The target, an AraC effector-binding domain-containing protein from Bacteroidota (possibly one domain of it): MKKLSSIESFNIIGISVRTINSGGQAGIDIKKLWDKWFSENCSSKISNKMNDDIINLYTDYDSDEYGYYTTIVGNKVTDLESIPEGFVGKYIPATNYEKFISKGKLPECVLNTWETIWKSKNNRIYIADFDVYRLEEMNPENAIVETFVSVI

The starting minibinder, 65 residues long: MKPYSPRMRRLLEKMLQKMVAEYWAIASELPDGSAEEKREALAEFDRELAEDPEWQELRRLLAEQ

A model of the two together, with the target as the first chain:
């Protein structure tokens, strides 16, 4: 299901990697990023989280999904005044998003959502796109994942 | 609902990172890939997970939750 949403500006603190989909590079880089996020207890090092939702943000695009972009795994925070060493902070301006809700088995349900996004007519502006994961009640065989893509 | 145990949380984190990695491996090929290739990749991933003792344990624990 998809829905148009206007979201106020927000801040994220997390860990990042610059990557590209071509040649499977994104799979390698994003795997390492998520591994680091959990193995180093990165969320515990962020002092001003607004909640524990894991945001997988895609931003700083050179062009579109065919070019280089930055992936951030992080938490939404109240401000960017205290960024731990080795972390990044990112301000996301207020903008409009198309919201998708993926329900079902991971990773297929999120992949189907992104396949729909990729194949749709392009009104995307590539300011910020993100997936929201909530582990407190996560069941990978019956998951609920929200995806937001910035649009005109 | 009961909070997940520390063991369940660790298993979930391991499985989630594998699933995100698989998702992006497939997604990075979809601009030129076919629906058939996507289905084949997902089926192979499912077979690999079915053999993974940590996935088997997580599924059992979730069913008992």

The site on the target combined aromatic residues (Trp34, Tyr58, Trp114, Tyr133) with other nonpolar ones (Ile30, Pro107, Leu111, Leu135, Pro140) and charges such as Asp35, Lys105, Glu115 and Glu141. The binder met it with three helices, chiefly the first.

All structures and binding outcomes here were computed, and none was measured. Each variant was built on the current lead, initially the starting design, and compared with it. Below, residues belong to the binder unless assigned to the target.

## Variant 1: Leu16Val, Trp24Ile, Ile26Glu

In helix 1, Leu16 lay against target Trp34, Tyr133 and Leu135, Trp24 against target Ala26, Ile30 and Tyr58, and Ile26 against target Leu111. The variant was predicted to be probably indistinguishable from the current lead and was not kept. Val16 only grazed the target and Ile24 retained just target Ile30, but Val20 reached target Tyr133, perhaps compensating.

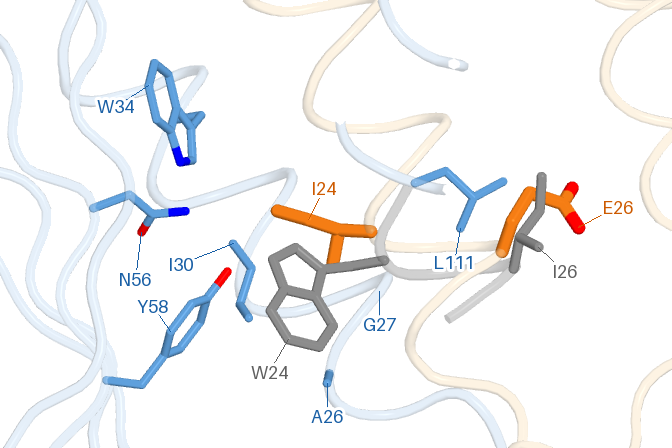
Trp24Ile and Ile26Glu (old side chains gray, new ones orange) with target Ile30, Tyr58 and Leu111 (blue). The close-ups each come from a single predicted structure, whose polar contacts are dashed; the discussion ignores those that don't recur across predictions.

## Variant 2: Leu12Phe, Leu30Val, Lys38Arg

Leu12 in helix 1 touched target Leu135, Met138 and Pro140. Target Glu115 met loop residue Leu30 and formed a salt bridge with Lys38 of helix 2. The prediction was a loss in affinity. Phe12 kept its partners, but Val30 lost contact and Arg38 lacked lysine's hydrogen bond to target Asn112. Either loss may have contributed.

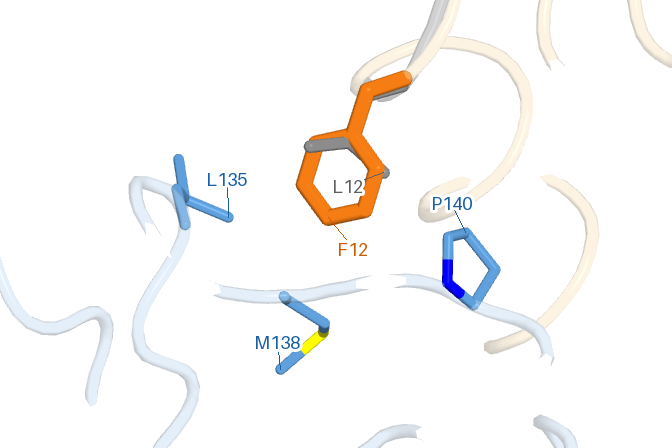
Leu12Phe with target Leu135, Met138 and Pro140.

## Variant 3: Ala21Gly, Tyr23Trp, Arg39Ala

In helix 1, Ala21 touched target Lys31, and Tyr23 target Val110, Leu111 and Trp114. Arg39 in helix 2 had no stable target partner. The substitutions made the binder bind better in the model, and all three entered the current lead. Trp23 added target Pro107, Trp24 reached target Trp118, and Ser28 gained a backbone hydrogen bond to target Gly23. Helix 1 may have seated more snugly, though no single substitution could be credited.

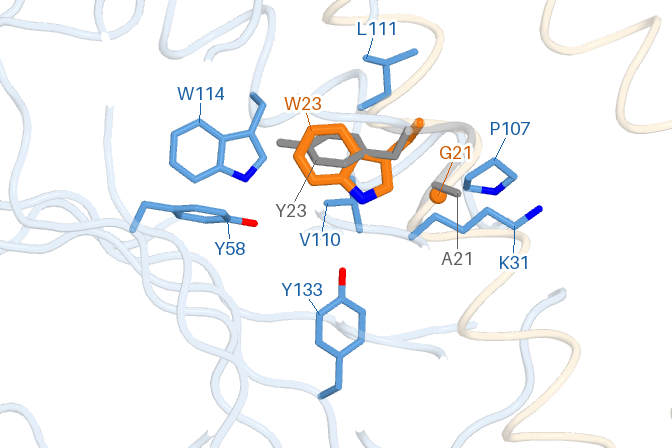
Tyr23Trp and Ala21Gly with target Lys31, Pro107, Val110, Leu111 and Trp114.

## Variant 4: Tyr4Leu, Val20Ile, Ala27Glu

Loop residue Tyr4 lay along target Glu136 to Met138. In helix 1, Val20 touched target Trp34 and Tyr133, and Ala27 target Trp118. Predicted affinity was essentially unchanged. Ile20 kept its partners, Leu4 lost a hydrogen bond, and Glu27 approached the like charge of target Glu115. A new salt bridge from Arg9 to target Glu136 may have offset these costs.

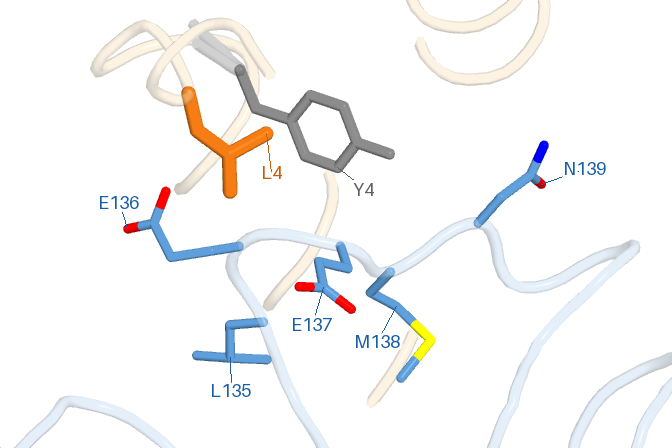
Tyr4Leu with target Leu135 to Asn139.

## Variant 5: Trp24Tyr, Lys38Arg, Trp55Lys

Trp24 hydrogen-bonded to target Tyr58, Lys38 paired with target Glu115, and Trp55 in helix 3 rested on target Pro140 and Glu141. This variant was predicted to bind far more loosely than the current lead. Tyr24 hydrogen-bonded to target Asn56 and Tyr58, while Lys55 paired with target Glu141 but left the proline. The new polar contacts probably could not replace nonpolar packing.

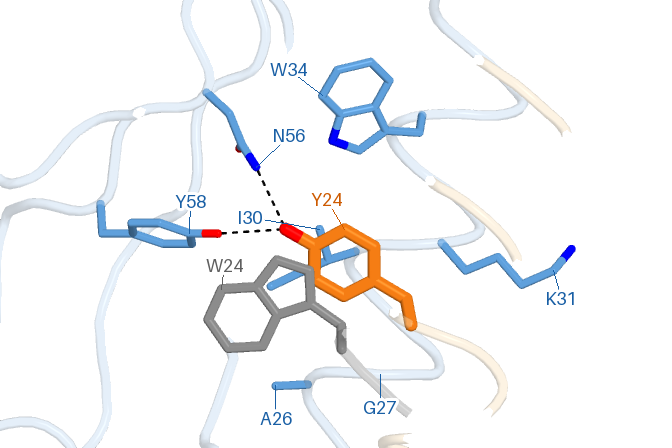
Trp24Tyr with target Ile30, Lys31, Asn56 and Tyr58.

## Variant 6: Leu16Arg, Leu42Ile, Arg59Gly

Leu16 sat among target Trp34, Tyr133 and Leu135. Leu42 in helix 2 touched target Pro107 and Glu108, and Arg59 in helix 3 paired with target Glu141. The computed loss in affinity was large, and the binder could not be placed reliably. Burying a charge at position 16 was one plausible cause, since charged groups are costly to strip of water.

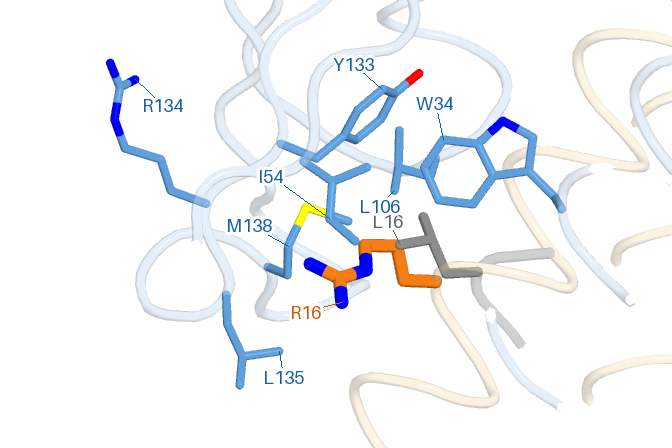
Leu16Arg with target Trp34, Tyr133 and Leu135.

## Variant 7: Tyr4Arg, Gln17Lys, Leu42Phe

Tyr4 hydrogen-bonded to the backbone of target Met138, and Gln17 in helix 1 to target Asp35, while Leu42 touched target Pro107 and Glu108. The modelled binder bound much as before. Arg4 added hydrogen bonds to the target backbone, Lys17 paired with target Asp35, and Phe42 reached target Leu111. Lost packing against target Leu135 may have cancelled these gains.

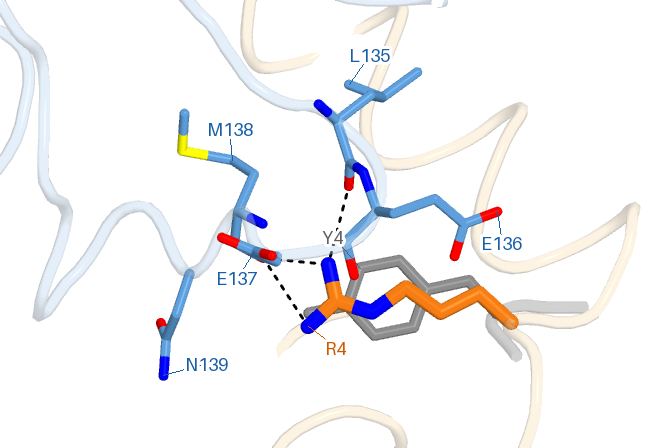
Tyr4Arg with target Leu135 to Asn139.

## Variant 8: Tyr4Lys, Glu13Arg, Ser28Arg

Tyr4 lay along target Glu136 to Met138, and Glu13 in helix 1 touched target Phe38. Ser28, late in that helix, hydrogen-bonded to the backbone of target Gly23, Gly24 and Gly27. Predicted affinity was sharply reduced. Arg13 kept its partner, but Lys4 retained only target Glu136 and Arg28 only target Asn21. Arginine was probably too long to sit so close to the target backbone.

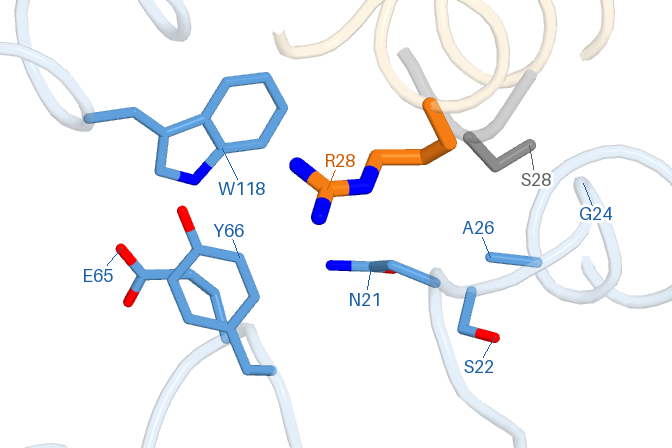
Ser28Arg with target Asn21, Gly24 and Ala26.

## Variant 9: Leu12Pro, Ser28Asn, Leu42Phe

Leu12 touched target Leu135, Met138 and Pro140, Ser28 the target loop around Gly24, and Leu42 target Pro107 and Glu108. Binding was expected to be far looser than the current lead's, and no dependable pose emerged. Proline, lacking a backbone NH, may have disrupted helix 1, and Asn28 may have crowded the loop. Phe42 had been tolerated in variant 7.

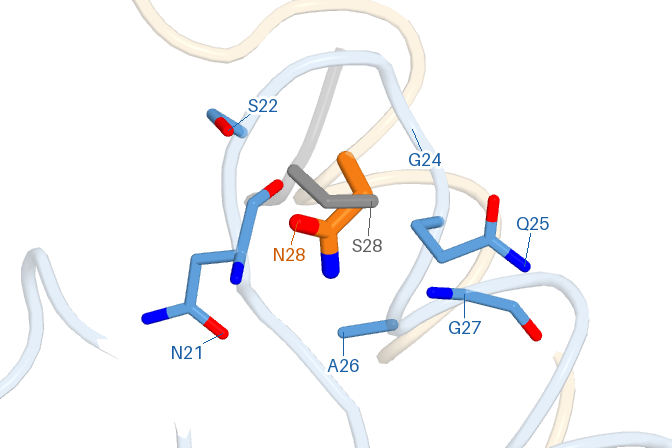
Ser28Asn with target Asn21, Gly24, Ala26 and Gly27.

## Variant 10: Tyr4Trp, Ile26Arg, Ser28Lys

Tyr4 touched target Glu136 to Met138, Ile26 target Leu111, and Ser28 target Asn21, Gly24 and Ala26. The model returned a large loss in affinity. Trp4 still hydrogen-bonded to the target, but neither Arg26 nor Lys28 held a lasting contact. As in variant 8, a long cationic residue seemed ill suited to position 28.

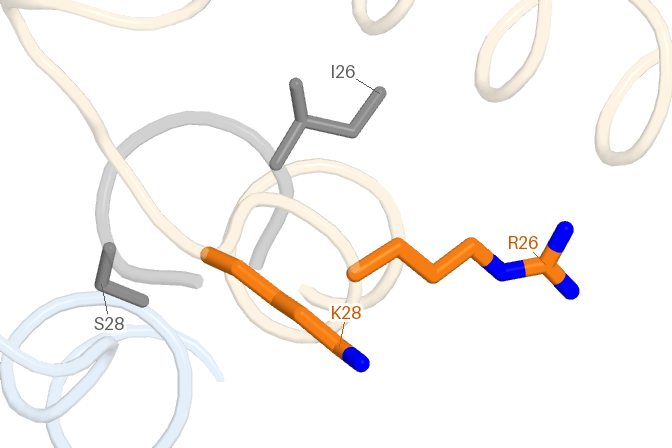
Ser28Lys and Ile26Arg, with the old binder laid onto the new pose and no target residue near enough to draw.

## Variant 11: Gln17Ser, Trp23Gly, Ser28Thr

Gln17 touched target Trp34 and Asp35, Trp23 target Pro107, Val110, Leu111 and Trp114, and Ser28 the target loop around Gly24. The binder was predicted to bind about as well as before. Ser17 kept its partners, and Thr28 hydrogen-bonded to target Asn21. Gly23 made little contact, but Trp24 reached target Trp114 and Ala27 target Leu111, so neighbours may have covered for the missing ring.

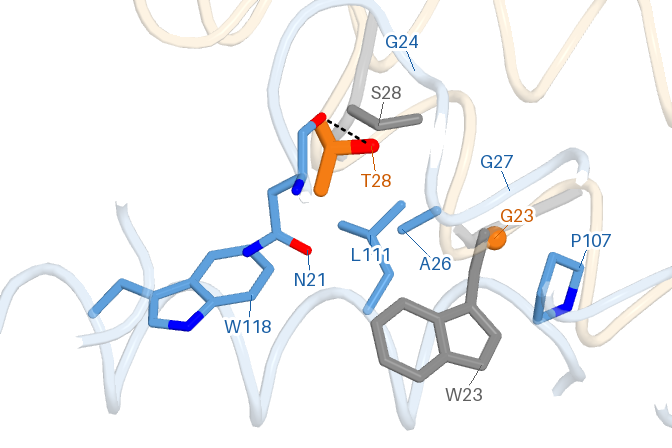
Ser28Thr and Trp23Gly with target Asn21, Gly24, Pro107 and Leu111.

## Variant 12: Met15Phe, Gln17Ser, Glu64Ala

Met15 in helix 1 and Glu64 in helix 3 had no regular target partners, while Gln17 hydrogen-bonded to target Asp35. Computed affinity was about unchanged. Ser17 preserved that bond and the other two positions stayed off the interface, which likely explained the result.

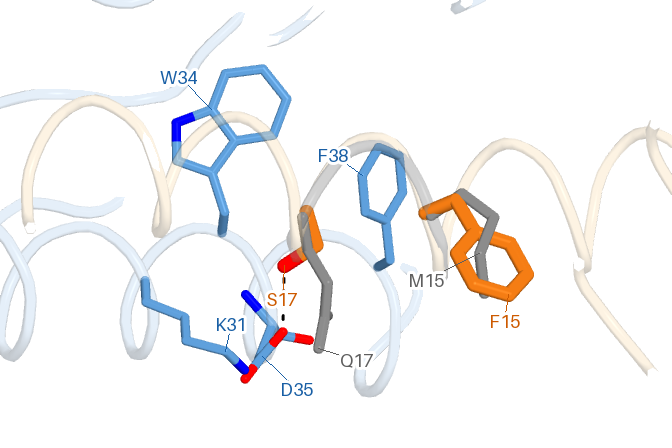
Gln17Ser and Met15Phe with target Lys31, Trp34, Asp35 and Phe38.

## Variant 13: Glu13Met, Phe45Gln, Trp55Lys

Glu13 touched target Phe38, Phe45 in helix 2 target Pro107, and Trp55 target Pro140 and Glu141. The prediction was far looser binding. Lys55 again paired with target Glu141 and left the proline, this time approaching the like charge of target Lys105. The recurrence cast suspicion on Trp55Lys, although it was never tested alone.

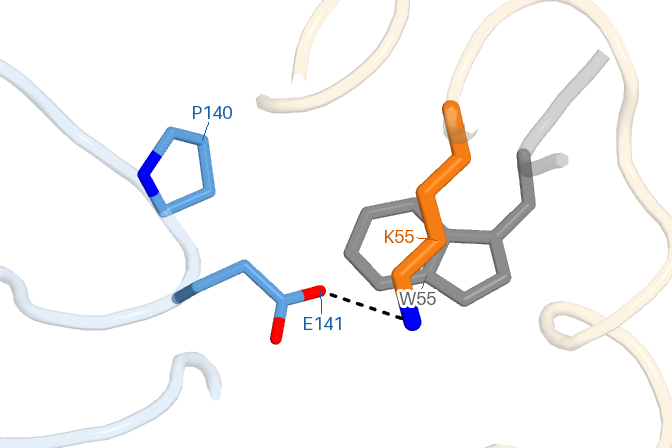
Trp55Lys with target Pro140 and Glu141.

## Variant 14: Gln17Ile, Trp24Leu, Ser28Thr

Gln17 touched target Trp34 and Asp35, Trp24 target Ala26, Ile30, Tyr58 and Trp118, and Ser28 the target loop around Gly24. The model gave a gain in affinity, and this variant became the current lead. Ile17 traded a hydrogen bond for added packing against target Lys31 and Phe38. Leu24 touched only target Ile30, and Thr28 kept a backbone hydrogen bond to target Gly24. Broader nonpolar contact at position 17 may have helped, but the three effects were not separable.

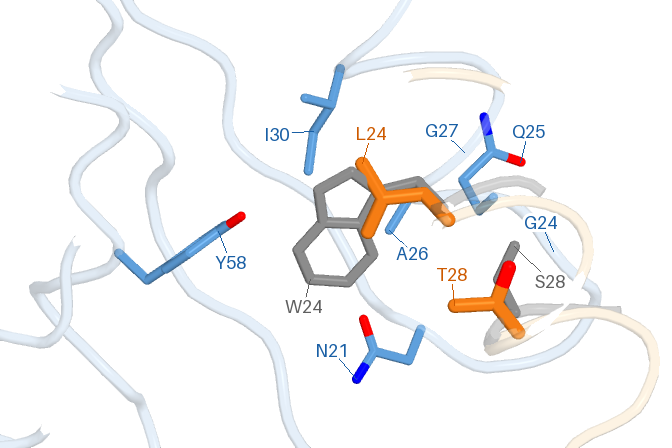
Ser28Thr and Trp24Leu with target Asn21, Gly24, Ile30 and Tyr58.

## Variant 15: Lys38Pro, Leu58Met, Leu62Met

Lys38 paired with target Glu115. In helix 3, Leu58 grazed target Pro140 and Leu62 touched target Asn139. The substitutions made predicted binding worse. Both methionines met those same partners, but Pro38 lost the salt bridge and may have disturbed helix 2.

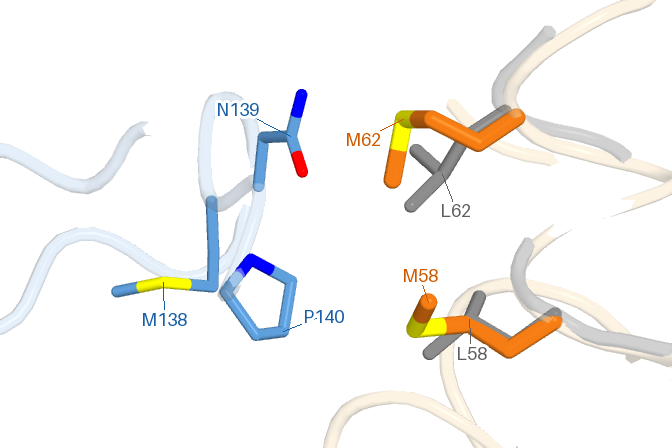
Leu62Met and Leu58Met with target Met138, Asn139 and Pro140.

## Variant 16: Glu13Arg, Met19Gln, Leu24Tyr

Along helix 1, Glu13 touched target Phe38, Met19 target Leu106, Pro107 and Pro140, and Leu24 target Ile30. Modelled affinity was greatly reduced. Gln19 lost target Pro140, while Tyr24 again hydrogen-bonded to target Asn56 and Tyr58. Polar groups in these largely nonpolar surroundings probably cost more than their hydrogen bonds returned.

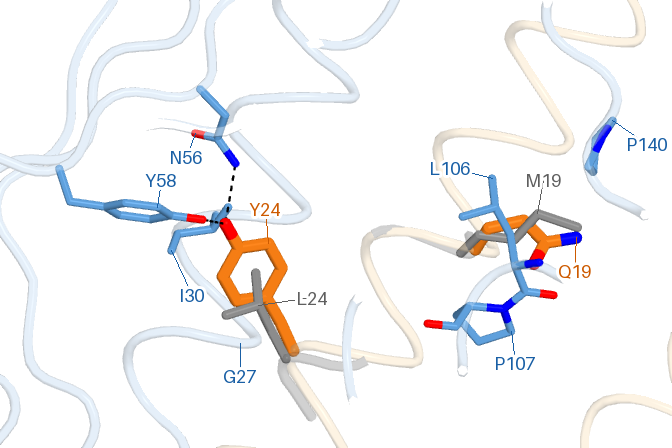
Leu24Tyr and Met19Gln with target Ile30, Asn56, Tyr58, Leu106, Pro107 and Pro140.

## Variant 17: Val20Arg, Ala27Thr, Asp46Gly

Val20 touched target Trp34 and Tyr133, Ala27 met target Trp118, and Asp46 in helix 2 paired with target Lys105. Far looser binding was predicted. Thr27 kept its partner, Gly46 lost the salt bridge, and Arg20 hydrogen-bonded to target Tyr58 while Leu16 lost target Trp34 and Leu135. A long charged side chain had probably upset the central packing.

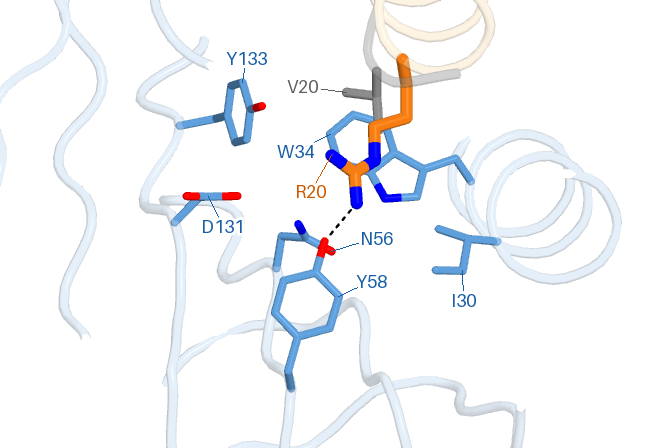
Val20Arg with target Trp34, Tyr58, Asp131 and Tyr133.

## Variant 18: Ala27Gly, Leu42Lys, Arg59Phe

Ala27 touched target Trp118, Leu42 lay on target Pro107, Glu108 and Leu111, and Arg59 paired with target Glu141. The predicted loss in affinity was large, with no trustworthy pose to explain it. A charge at position 42 was one suspect. Another was removal of the Arg59 salt bridge, shared with variant 6.

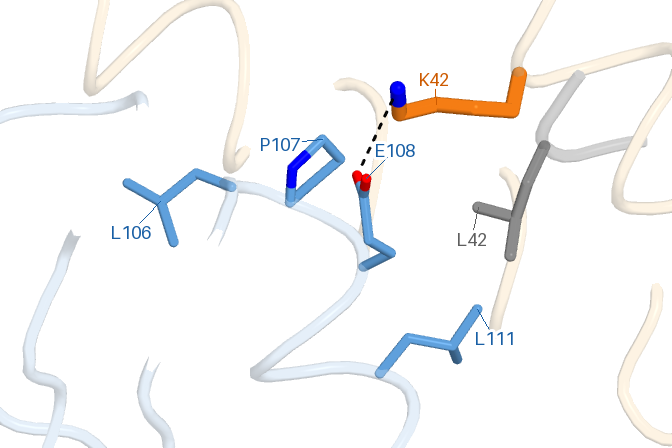
Leu42Lys with target Leu106, Pro107, Glu108 and Leu111.

## The design and its interface

Variant 14 was the overall best. It carried Gln17Ile, Ala21Gly, Tyr23Trp, Trp24Leu, Ser28Thr and Arg39Ala, and was predicted to bind far better than the start, with a confidently modelled interface.

Its sequence: MKPYSPRMRRLLEKMLIKMVGEWLAIATELPDGSAEEKAEALAEFDRELAEDPEWQELRRLLAEQ

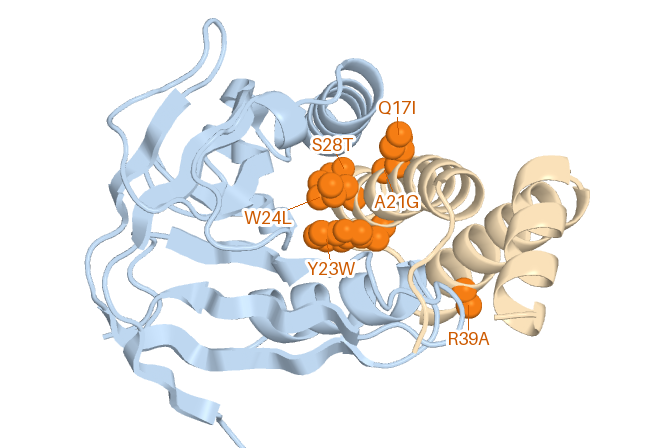
The final complex, target pale blue and binder pale orange, with side chains that differ from the start as orange spheres.

Because substitutions came in groups, preferences at single positions remained inferences. The predictions favored a nonpolar face on helix 1, with Leu12, Leu16, Ile17, Met19 and Val20 covering the target from Trp34 to Pro140. Trp23 packed broadly but appeared replaceable, position 24 suited leucine, and position 28 suited a small serine or threonine beside the target backbone. On the other helices, they favored nonpolar Leu42, Phe45 and Trp55 over target Pro107 and Pro140, with Lys38, Asp46 and Arg59 opposite target Glu115, Lys105 and Glu141, respectively.

The predictions disfavored variants with arginine at 16 or 20, glutamine at 19 or 45, tyrosine at 24, long cationic residues at 28, lysine at 42 or 55, or proline within a helix. Extra hydrogen bonds and salt bridges did not reliably make up for lost nonpolar packing.